Side-chain substitutions in a minibinder against a RelE/ParE family toxin

A histidine projected from a loop at one edge of the binding site, beside a stretch of β-strands bearing methionine, valine, leucine and threonine side chains. This surface belonged to a type II toxin-antitoxin system RelE/ParE family toxin from Streptomycetaceae, the target of a helical minibinder of 75 residues. All structures were predicted, and every statement about binding rested on calculations from them, not on measurement.

Target sequence: MTDRLTYRLKYDAAAQAVHDALPGPVSELLTRGMAAACEDPLRATEPYGHEDPVMRMVVTERAFAVVLAGHRLRTITVLHISHLD

Starting binder sequence: SKMELKYIKKKRKELLKALTKVIKEKGASEDVIDYAEDTLSKVKKIIKAGKEKDFQDAIETLFNLQLILNILQSR

The predicted pose of the binder on its target:
């Protein structure tokens, strides 16, 4: 019922490469957003598209990431990252 | 409406085919495959039940699934 376990962060390889290439401050802010999503996936994310408990995005001031909140596997899987600047 | 059901059936079939192709050709994580299977199954159940009150939910679900397909194809 209530899920208290932290979700594990996983990256699609292409998304990992984008995250690694972000400027340090942008990368750090996004990492903190990802960590928050791992702690509370629905509260710390926004819908990507129509409201859905699985297809989410992590939004920061400088970047956003499209993620899947896999509640069965307890994962946050990063699919795509966009640098907003 | 009858038009909505026809659209839902057609779109589900198209997405199933396209997702099967991209996953076979480019791979996908287990979470992506699970999401696709769960959503396609949900829409299939809505089609079978034929209750118009669920058709908008099916349309929105298919829209989100199209967004995933777009991401997978852009890799």

At the start, binder helix 2 lay against the target's strands and the loop carrying Arg72, while helix 3 ran from the loop histidine, target His50, across Met55 toward Leu79. Each mutant was made from, and compared with, the best design up to that point, called the working design.

1. The paired helix 3 substitutions p.Asn64Leu and p.Leu67Met gave a large predicted loss. Binder Asn64 had hydrogen-bonded to the backbone of target His50, while binder Leu67 had rested against target Tyr48 and Met55. The mutant could not be placed reliably on the target. A leucine side chain cannot form that hydrogen bond, which offered a plausible cause, although the methionine may also have contributed.

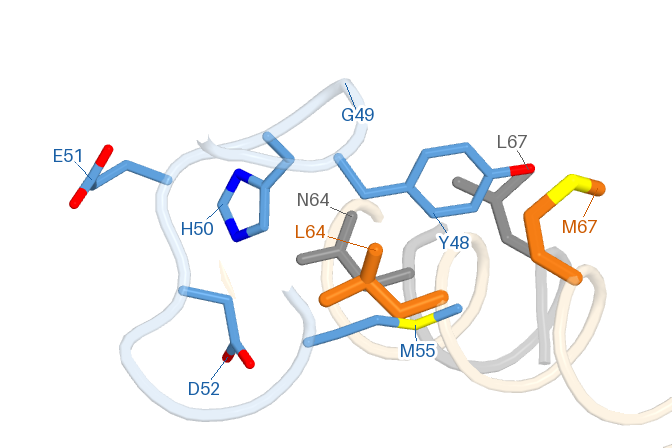
Substitutions p.Asn64Leu and p.Leu67Met near target Tyr48, His50 and Met55, with old side chains in gray, new ones in orange and target residues in blue. Throughout, dashed lines are the polar contacts of just the one model drawn; only those that persist from model to model count as bonds in the text.

2. Further along helix 3, p.Ile71Val was predicted to destabilize the complex severely. The isoleucine had fitted against target Val66, Leu79 and His80, and with valine no dependable binding geometry emerged. Valine keeps the β-branch and is only one carbon smaller, so this patch of the strands appeared to need the full reach of isoleucine.

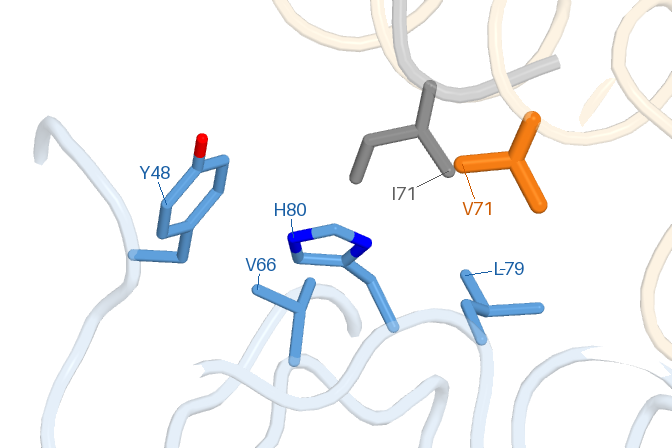
Substitution p.Ile71Val beside target Val66, Leu79 and His80.

3. The predicted effect of p.Ala18Ser, in helix 1, was neutral. Neither side chain made a lasting contact with the target, so the added hydroxyl presumably had little bearing on recognition. The working design kept alanine.

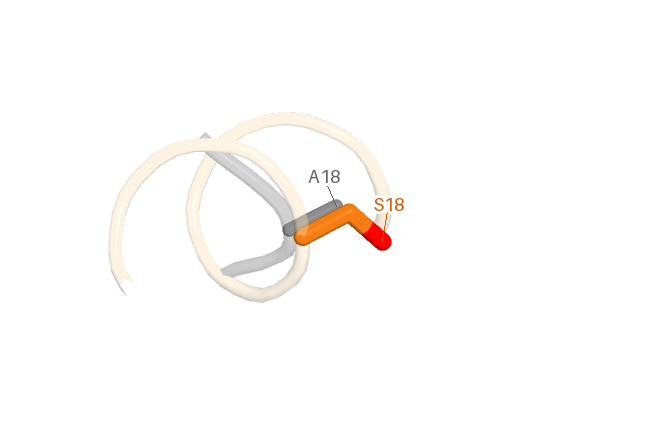
Substitution p.Ala18Ser, with no target residue near enough to be drawn.

4. Combining p.Glu30Trp in helix 2 with p.Phe63Thr in helix 3 left predicted binding about the same, and neither was retained. Tryptophan preserved the contact with target Leu73 but gave up the glutamate's salt bridge to target Arg72, which paired with binder Asp38 instead. Threonine, like phenylalanine, lay against target His50. Binder Asn64 gained a hydrogen bond to target Asp52, while binder Asp31 lost its bond to target Thr75. These exchanges may have roughly cancelled.

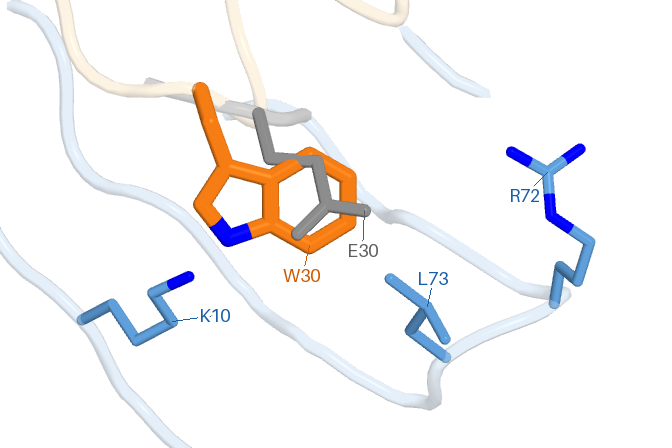
Substitution p.Glu30Trp with target Lys10, Arg72 and Leu73.

5. The helix 2 substitution p.Asp31Asn produced a large predicted gain and entered the working design. Aspartate had formed a salt bridge with target Lys10 and hydrogen bonds with Thr75 and Thr77. Asparagine lost the salt bridge, but bonded to target Thr77 and the backbone of Thr75 and settled against target Leu68, which binder Ile68 now also touched. The two side chains are similar in size, but an amide can donate hydrogen bonds and costs less to remove from water than a carboxylate. Those properties probably suited this partly nonpolar spot.

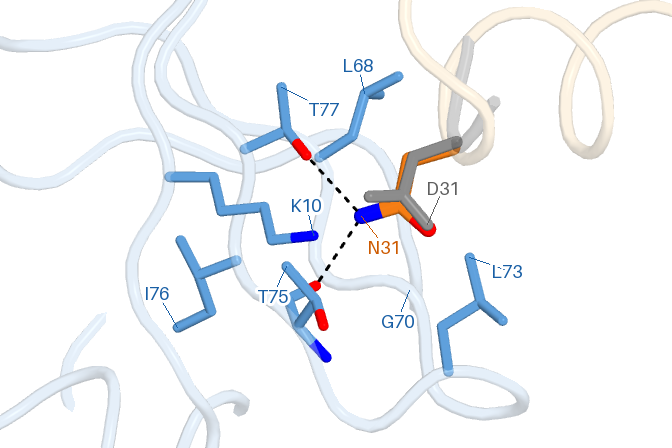
Substitution p.Asp31Asn among target Lys10, Leu68, Thr75 and Thr77.

6. A mutant carrying p.Asn31Gln and p.Phe63Tyr was predicted to bind far more weakly. Binder Asn31 had bonded to target Thr75 and Thr77, and binder Phe63 had leaned on target His50; the new model was too uncertain to assign contacts. Glutamine's extra methylene may have carried the amide past its partners, but an effect of the tyrosine hydroxyl could not be excluded.

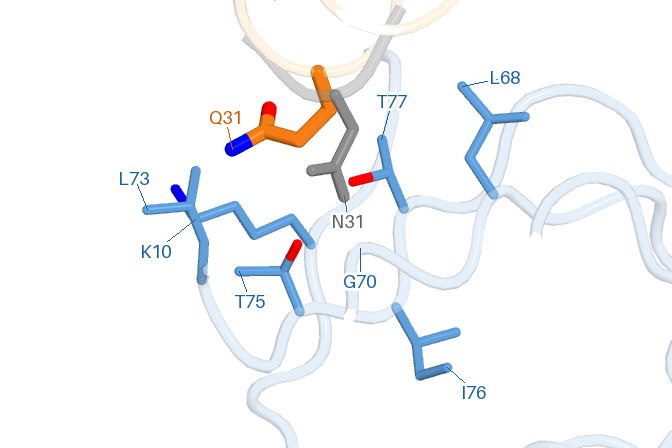
Substitution p.Asn31Gln with target Leu68, Thr75 and Thr77.

7. Together, p.Asp34Pro in helix 2 and p.Leu67Ile in helix 3 were predicted to diminish binding sharply. The salt bridge from binder Asp34 to target Arg72 disappeared, and proline found no stable partner. Isoleucine still met target Tyr48 and Met55. Elsewhere, binder Asn31 added a hydrogen bond to target Thr75, and binder Ile68 parted from target Leu68. Proline, which removed a charge and tends to distort helices, was the likelier cause, though it was not tested alone.

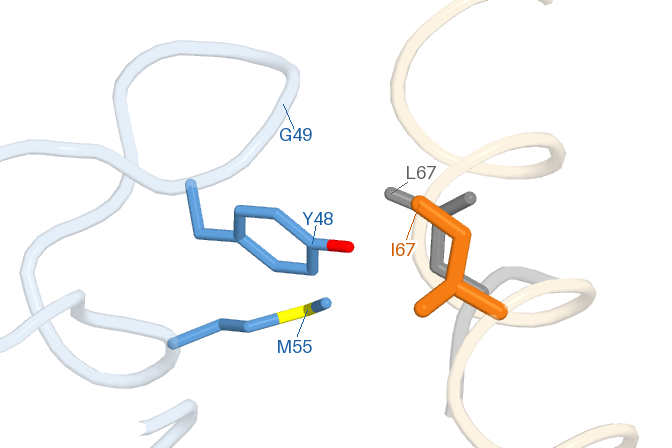
Substitution p.Leu67Ile beside target Tyr48, Gly49 and Met55.

8. The predicted effect of p.Asp34Asn, p.Tyr35Gln and p.Ile71Val in combination was strongly negative. The mutant lacked the charge that had paired with target Arg72, as well as the helix 2 tyrosine that had hydrogen-bonded to target Asp52 and covered Val54, Met55 and Leu68. No trustworthy arrangement of the complex was found. Because p.Ile71Val alone had caused a large predicted loss in mutant 2, little could be inferred about the other substitutions.

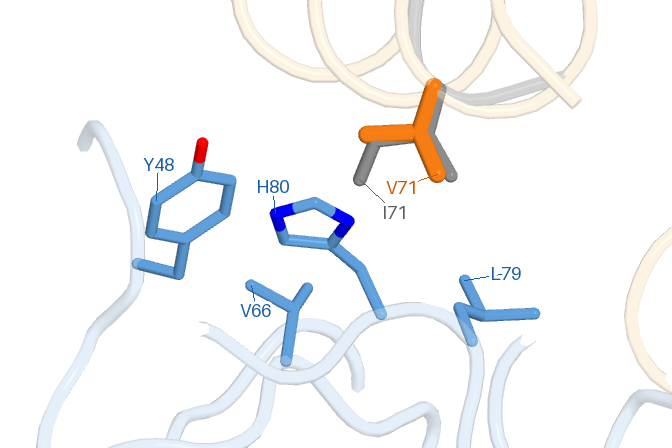
Substitution p.Ile71Val near target Val66, Leu79 and His80, with the mutant superimposed on the earlier design's pose.

9. In helix 3, p.Glu60Asn with p.Phe63Ser was predicted to stabilize the complex, and both were carried forward. Both original side chains had rested against target His50. Asparagine maintained that contact, whereas serine only grazed the histidine. An aromatic ring at binder position 63 thus seemed dispensable, but no new contact explained the improvement.

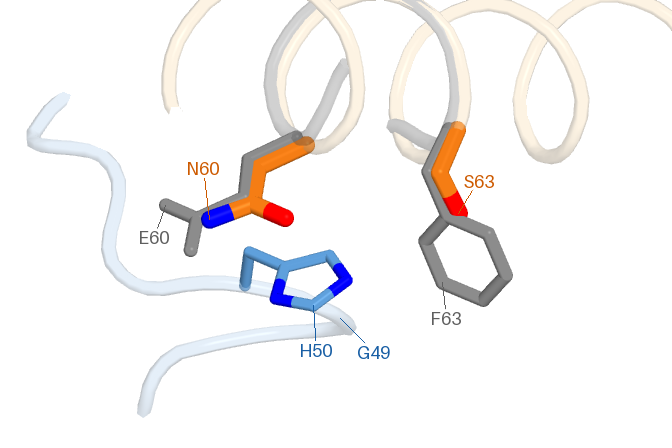
Substitutions p.Glu60Asn and p.Phe63Ser beside target Gly49 and His50.

10. At the binder's C-terminus, p.Arg75Met brought a predicted loss. Arginine had formed a salt bridge with target Asp12, and methionine merely lay against that residue. A nonpolar side chain offers a carboxylate no electrostatic return, and a new hydrogen bond between binder Asn64 and target Asp52 apparently did not compensate.

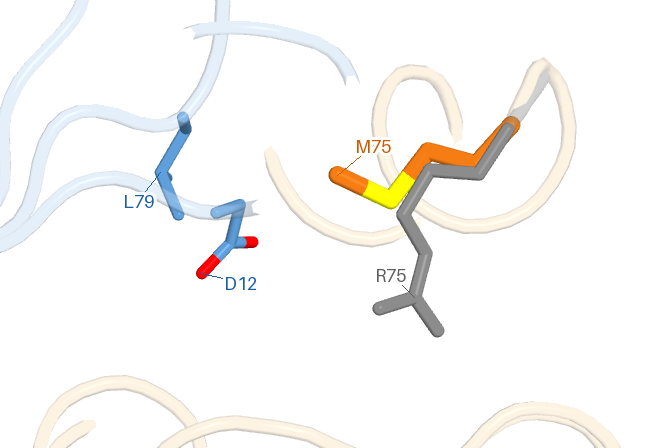
Substitution p.Arg75Met with target Asp12 and Leu79.

11. With p.Ser63Glu and p.Leu67Val, the binder was predicted to bind more tightly, and this mutant became the working design. Glutamate formed a hydrogen bond to target His50, which serine had scarcely reached. Valine kept leucine's contacts with target Tyr48 and Met55, although binder Tyr35 moved off Met55. A carboxylate is a good acceptor for an imidazole NH, so the new bond was an attractive explanation, but the two substitutions were not separated.

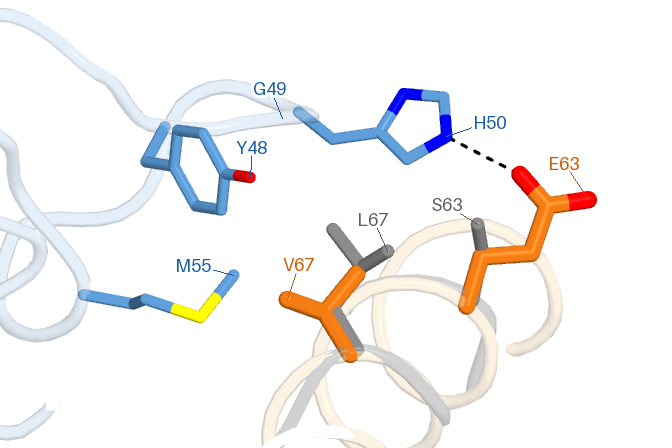
Substitutions p.Ser63Glu and p.Leu67Val near target Tyr48, His50 and Met55.

12. Introducing p.Val32Ala in helix 2 alongside the reversion p.Val67Leu had a negative predicted effect. Binder Val32 had packed against target Leu68 and Leu79, whereas alanine only brushed the former. Leucine at binder position 67 met target Tyr48 and Met55, as valine had. The contacts suggested that the target's leucine pair was left less well covered.

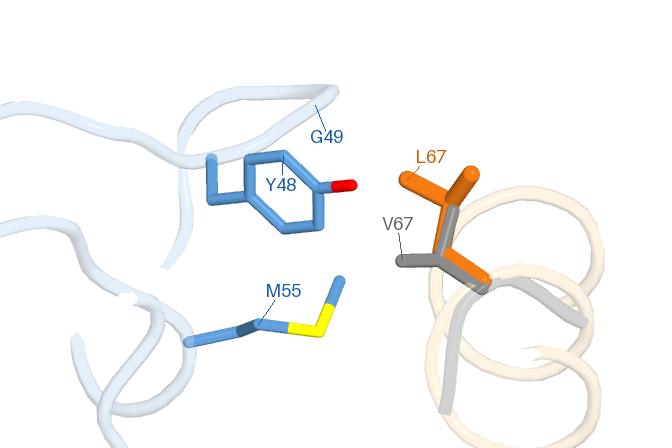
Substitution p.Val67Leu beside target Tyr48, Gly49 and Met55.

13. The pair p.Asp34Glu and p.Glu63Asn was predicted to diminish binding. The longer acid at binder position 34 retained the salt bridge to target Arg72 and also lay along its side chain, while binder Glu30 lost touch with target Leu73. Binder Asn63 did not hold target His50, and binder Asn64 no longer packed against it, although binder Asn60 gained a hydrogen bond there. A looser fit around the histidine may have been responsible, as may the shift in helix 2 contacts.

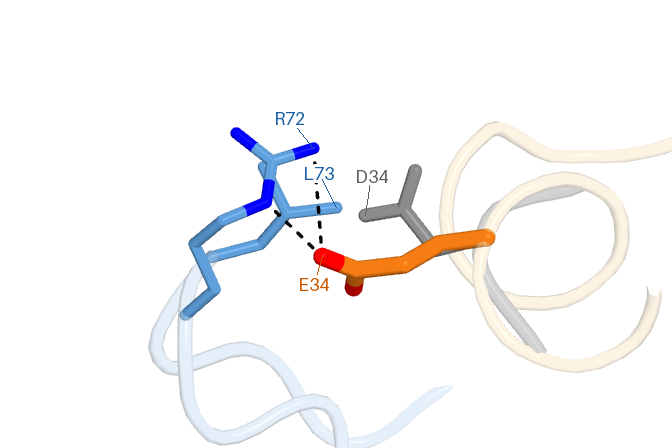
Substitution p.Asp34Glu with target Arg72 and Leu73.

14. The triple substitution p.Glu30Thr, p.Asn64Phe and p.Arg75Trp led to a large predicted loss. The original residues had, respectively, touched target Leu73, bonded to the backbone of His50 and paired with Asp12. Their replacements could not be positioned with confidence. As in mutant 1, a nonpolar side chain had displaced the amide of binder Asn64, but here the loss of the terminal arginine probably added to the cost.

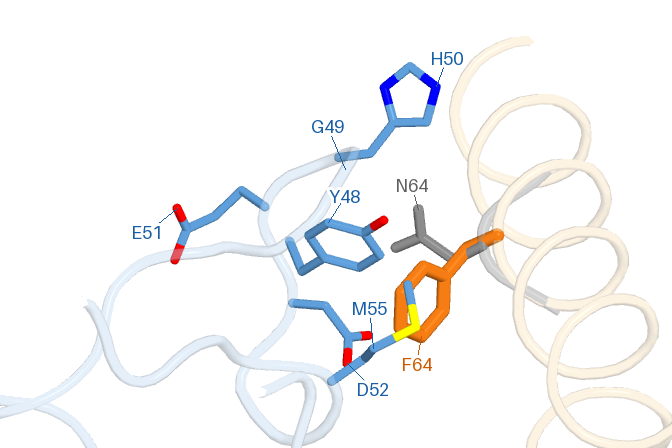
Substitution p.Asn64Phe near target His50, Asp52 and Met55, with the mutant superimposed on the earlier design's pose.

15. Made together, p.Glu30Lys, p.Tyr35Pro and p.Asn60Tyr were predicted to destabilize the complex greatly. The lysine still touched target Leu73, and the new tyrosine still touched His50. Proline lay against target Leu68 and Gly70, abandoning the contacts of binder Tyr35 with target Asp52 and Val54. Despite some new contacts elsewhere, binder Asn31 lost its hydrogen bonds to target Thr75 and Thr77 and its packing against Leu68. Proline may therefore have disturbed helix 2 enough to dislodge the amide one turn away.

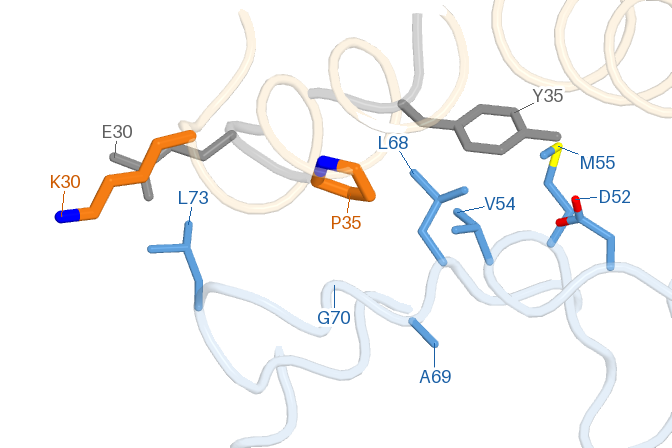
Substitutions p.Tyr35Pro and p.Glu30Lys with target Asp52, Val54, Leu68, Gly70 and Leu73.

16. The combination of p.Val32Ala, p.Val67Leu and p.Ile68Leu was predicted to boost binding, and all three joined the working design. It differed from mutant 12 only by p.Ile68Leu in helix 3, so that substitution turned a predicted loss into a gain in this background. Binder Ile68 had rested on target Met55, whereas leucine lightly touched target Met55, Leu68 and Leu79, perhaps using room left by the smaller binder Ala32. The contacts explained this only partly: binder Tyr35 traded target Leu68 for Met55, binder Asn64 and Leu67 lacked contact with Met55, and binder Arg75 lost its salt bridge to target Asp12.

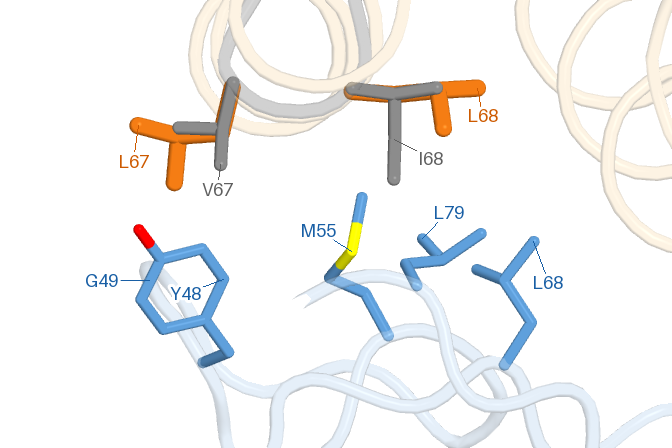
Substitutions p.Ile68Leu and p.Val67Leu near target Tyr48, Met55, Leu68 and Leu79.

17. The adjacent substitutions p.Leu67Val and p.Leu68Phe made no appreciable predicted difference and were not adopted. Valine reached target Met55 as well as Tyr48, and phenylalanine sat more fully against target Leu68 and Leu79. Binder Tyr35 and Asn64 also regained packing, but binder Ile71 withdrew from target His80. Fuller packing in the middle of the site may have been offset at its edge.

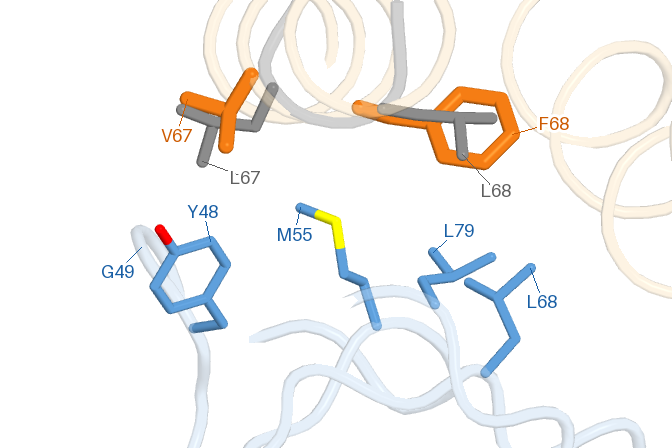
Substitutions p.Leu68Phe and p.Leu67Val near target Tyr48, Met55, Leu68 and Leu79.

18. A mutant bearing p.Ala32Leu, p.Asp34Thr and p.Asn64His was predicted to bind much more weakly. Binder Ala32 had just reached target Leu68, binder Asp34 had paired with target Arg72, and binder Asn64 had bonded to the backbone of target His50. The mutant yielded no reliable model of the complex, so crowding by leucine, loss of the acid and altered hydrogen-bond geometry all remained possible causes.

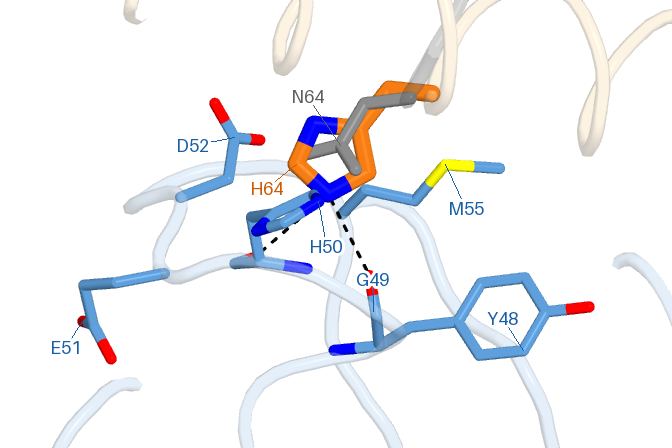
Substitution p.Asn64His beside target His50, Asp52 and Met55.

Mutant 16 was the best design overall, with a confidently modelled interface and a large predicted gain over the start. It carried p.Asp31Asn, p.Val32Ala, p.Glu60Asn, p.Phe63Glu and p.Ile68Leu, position 67 having returned to leucine.

Final binder sequence: SKMELKYIKKKRKELLKALTKVIKEKGASENAIDYAEDTLSKVKKIIKAGKEKDFQDAINTLENLQLLLNILQSR

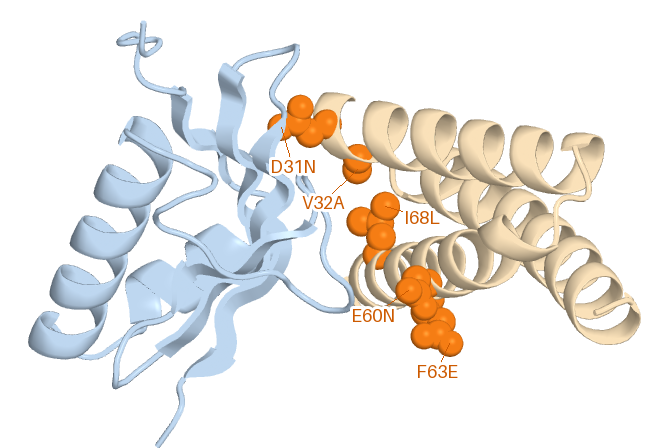
The whole final complex, with the target in pale blue, the binder in pale orange and side chains that differ from the start as orange spheres.

Overall, the predictions favored a binder that covered the nonpolar strands and placed polar groups precisely around them. In helix 2, the clearest preference was for asparagine at position 31, bonded to target Thr75 and Thr77. It was accompanied by an acid at binder position 34 for target Arg72, and a tyrosine at 35 over target Asp52, Val54 and Met55. In helix 3, the favored partners for target His50 were Asn60, Glu63 and Asn64, although evidence for these, as for positions 34 and 35, came only from combined substitutions. Over the nonpolar surface, the predictions favored binder Ile71 against target Val66, Leu79 and His80, leucine or valine at binder position 67 beside target Tyr48, and leucine at binder position 68 when 32 was alanine. They disfavored a negative charge at binder position 31, shortening Ile71 and exchanging Arg75 for methionine. Every mutant that put proline in helix 2, removed the acid at position 34 or replaced Asn64 also showed a large predicted loss.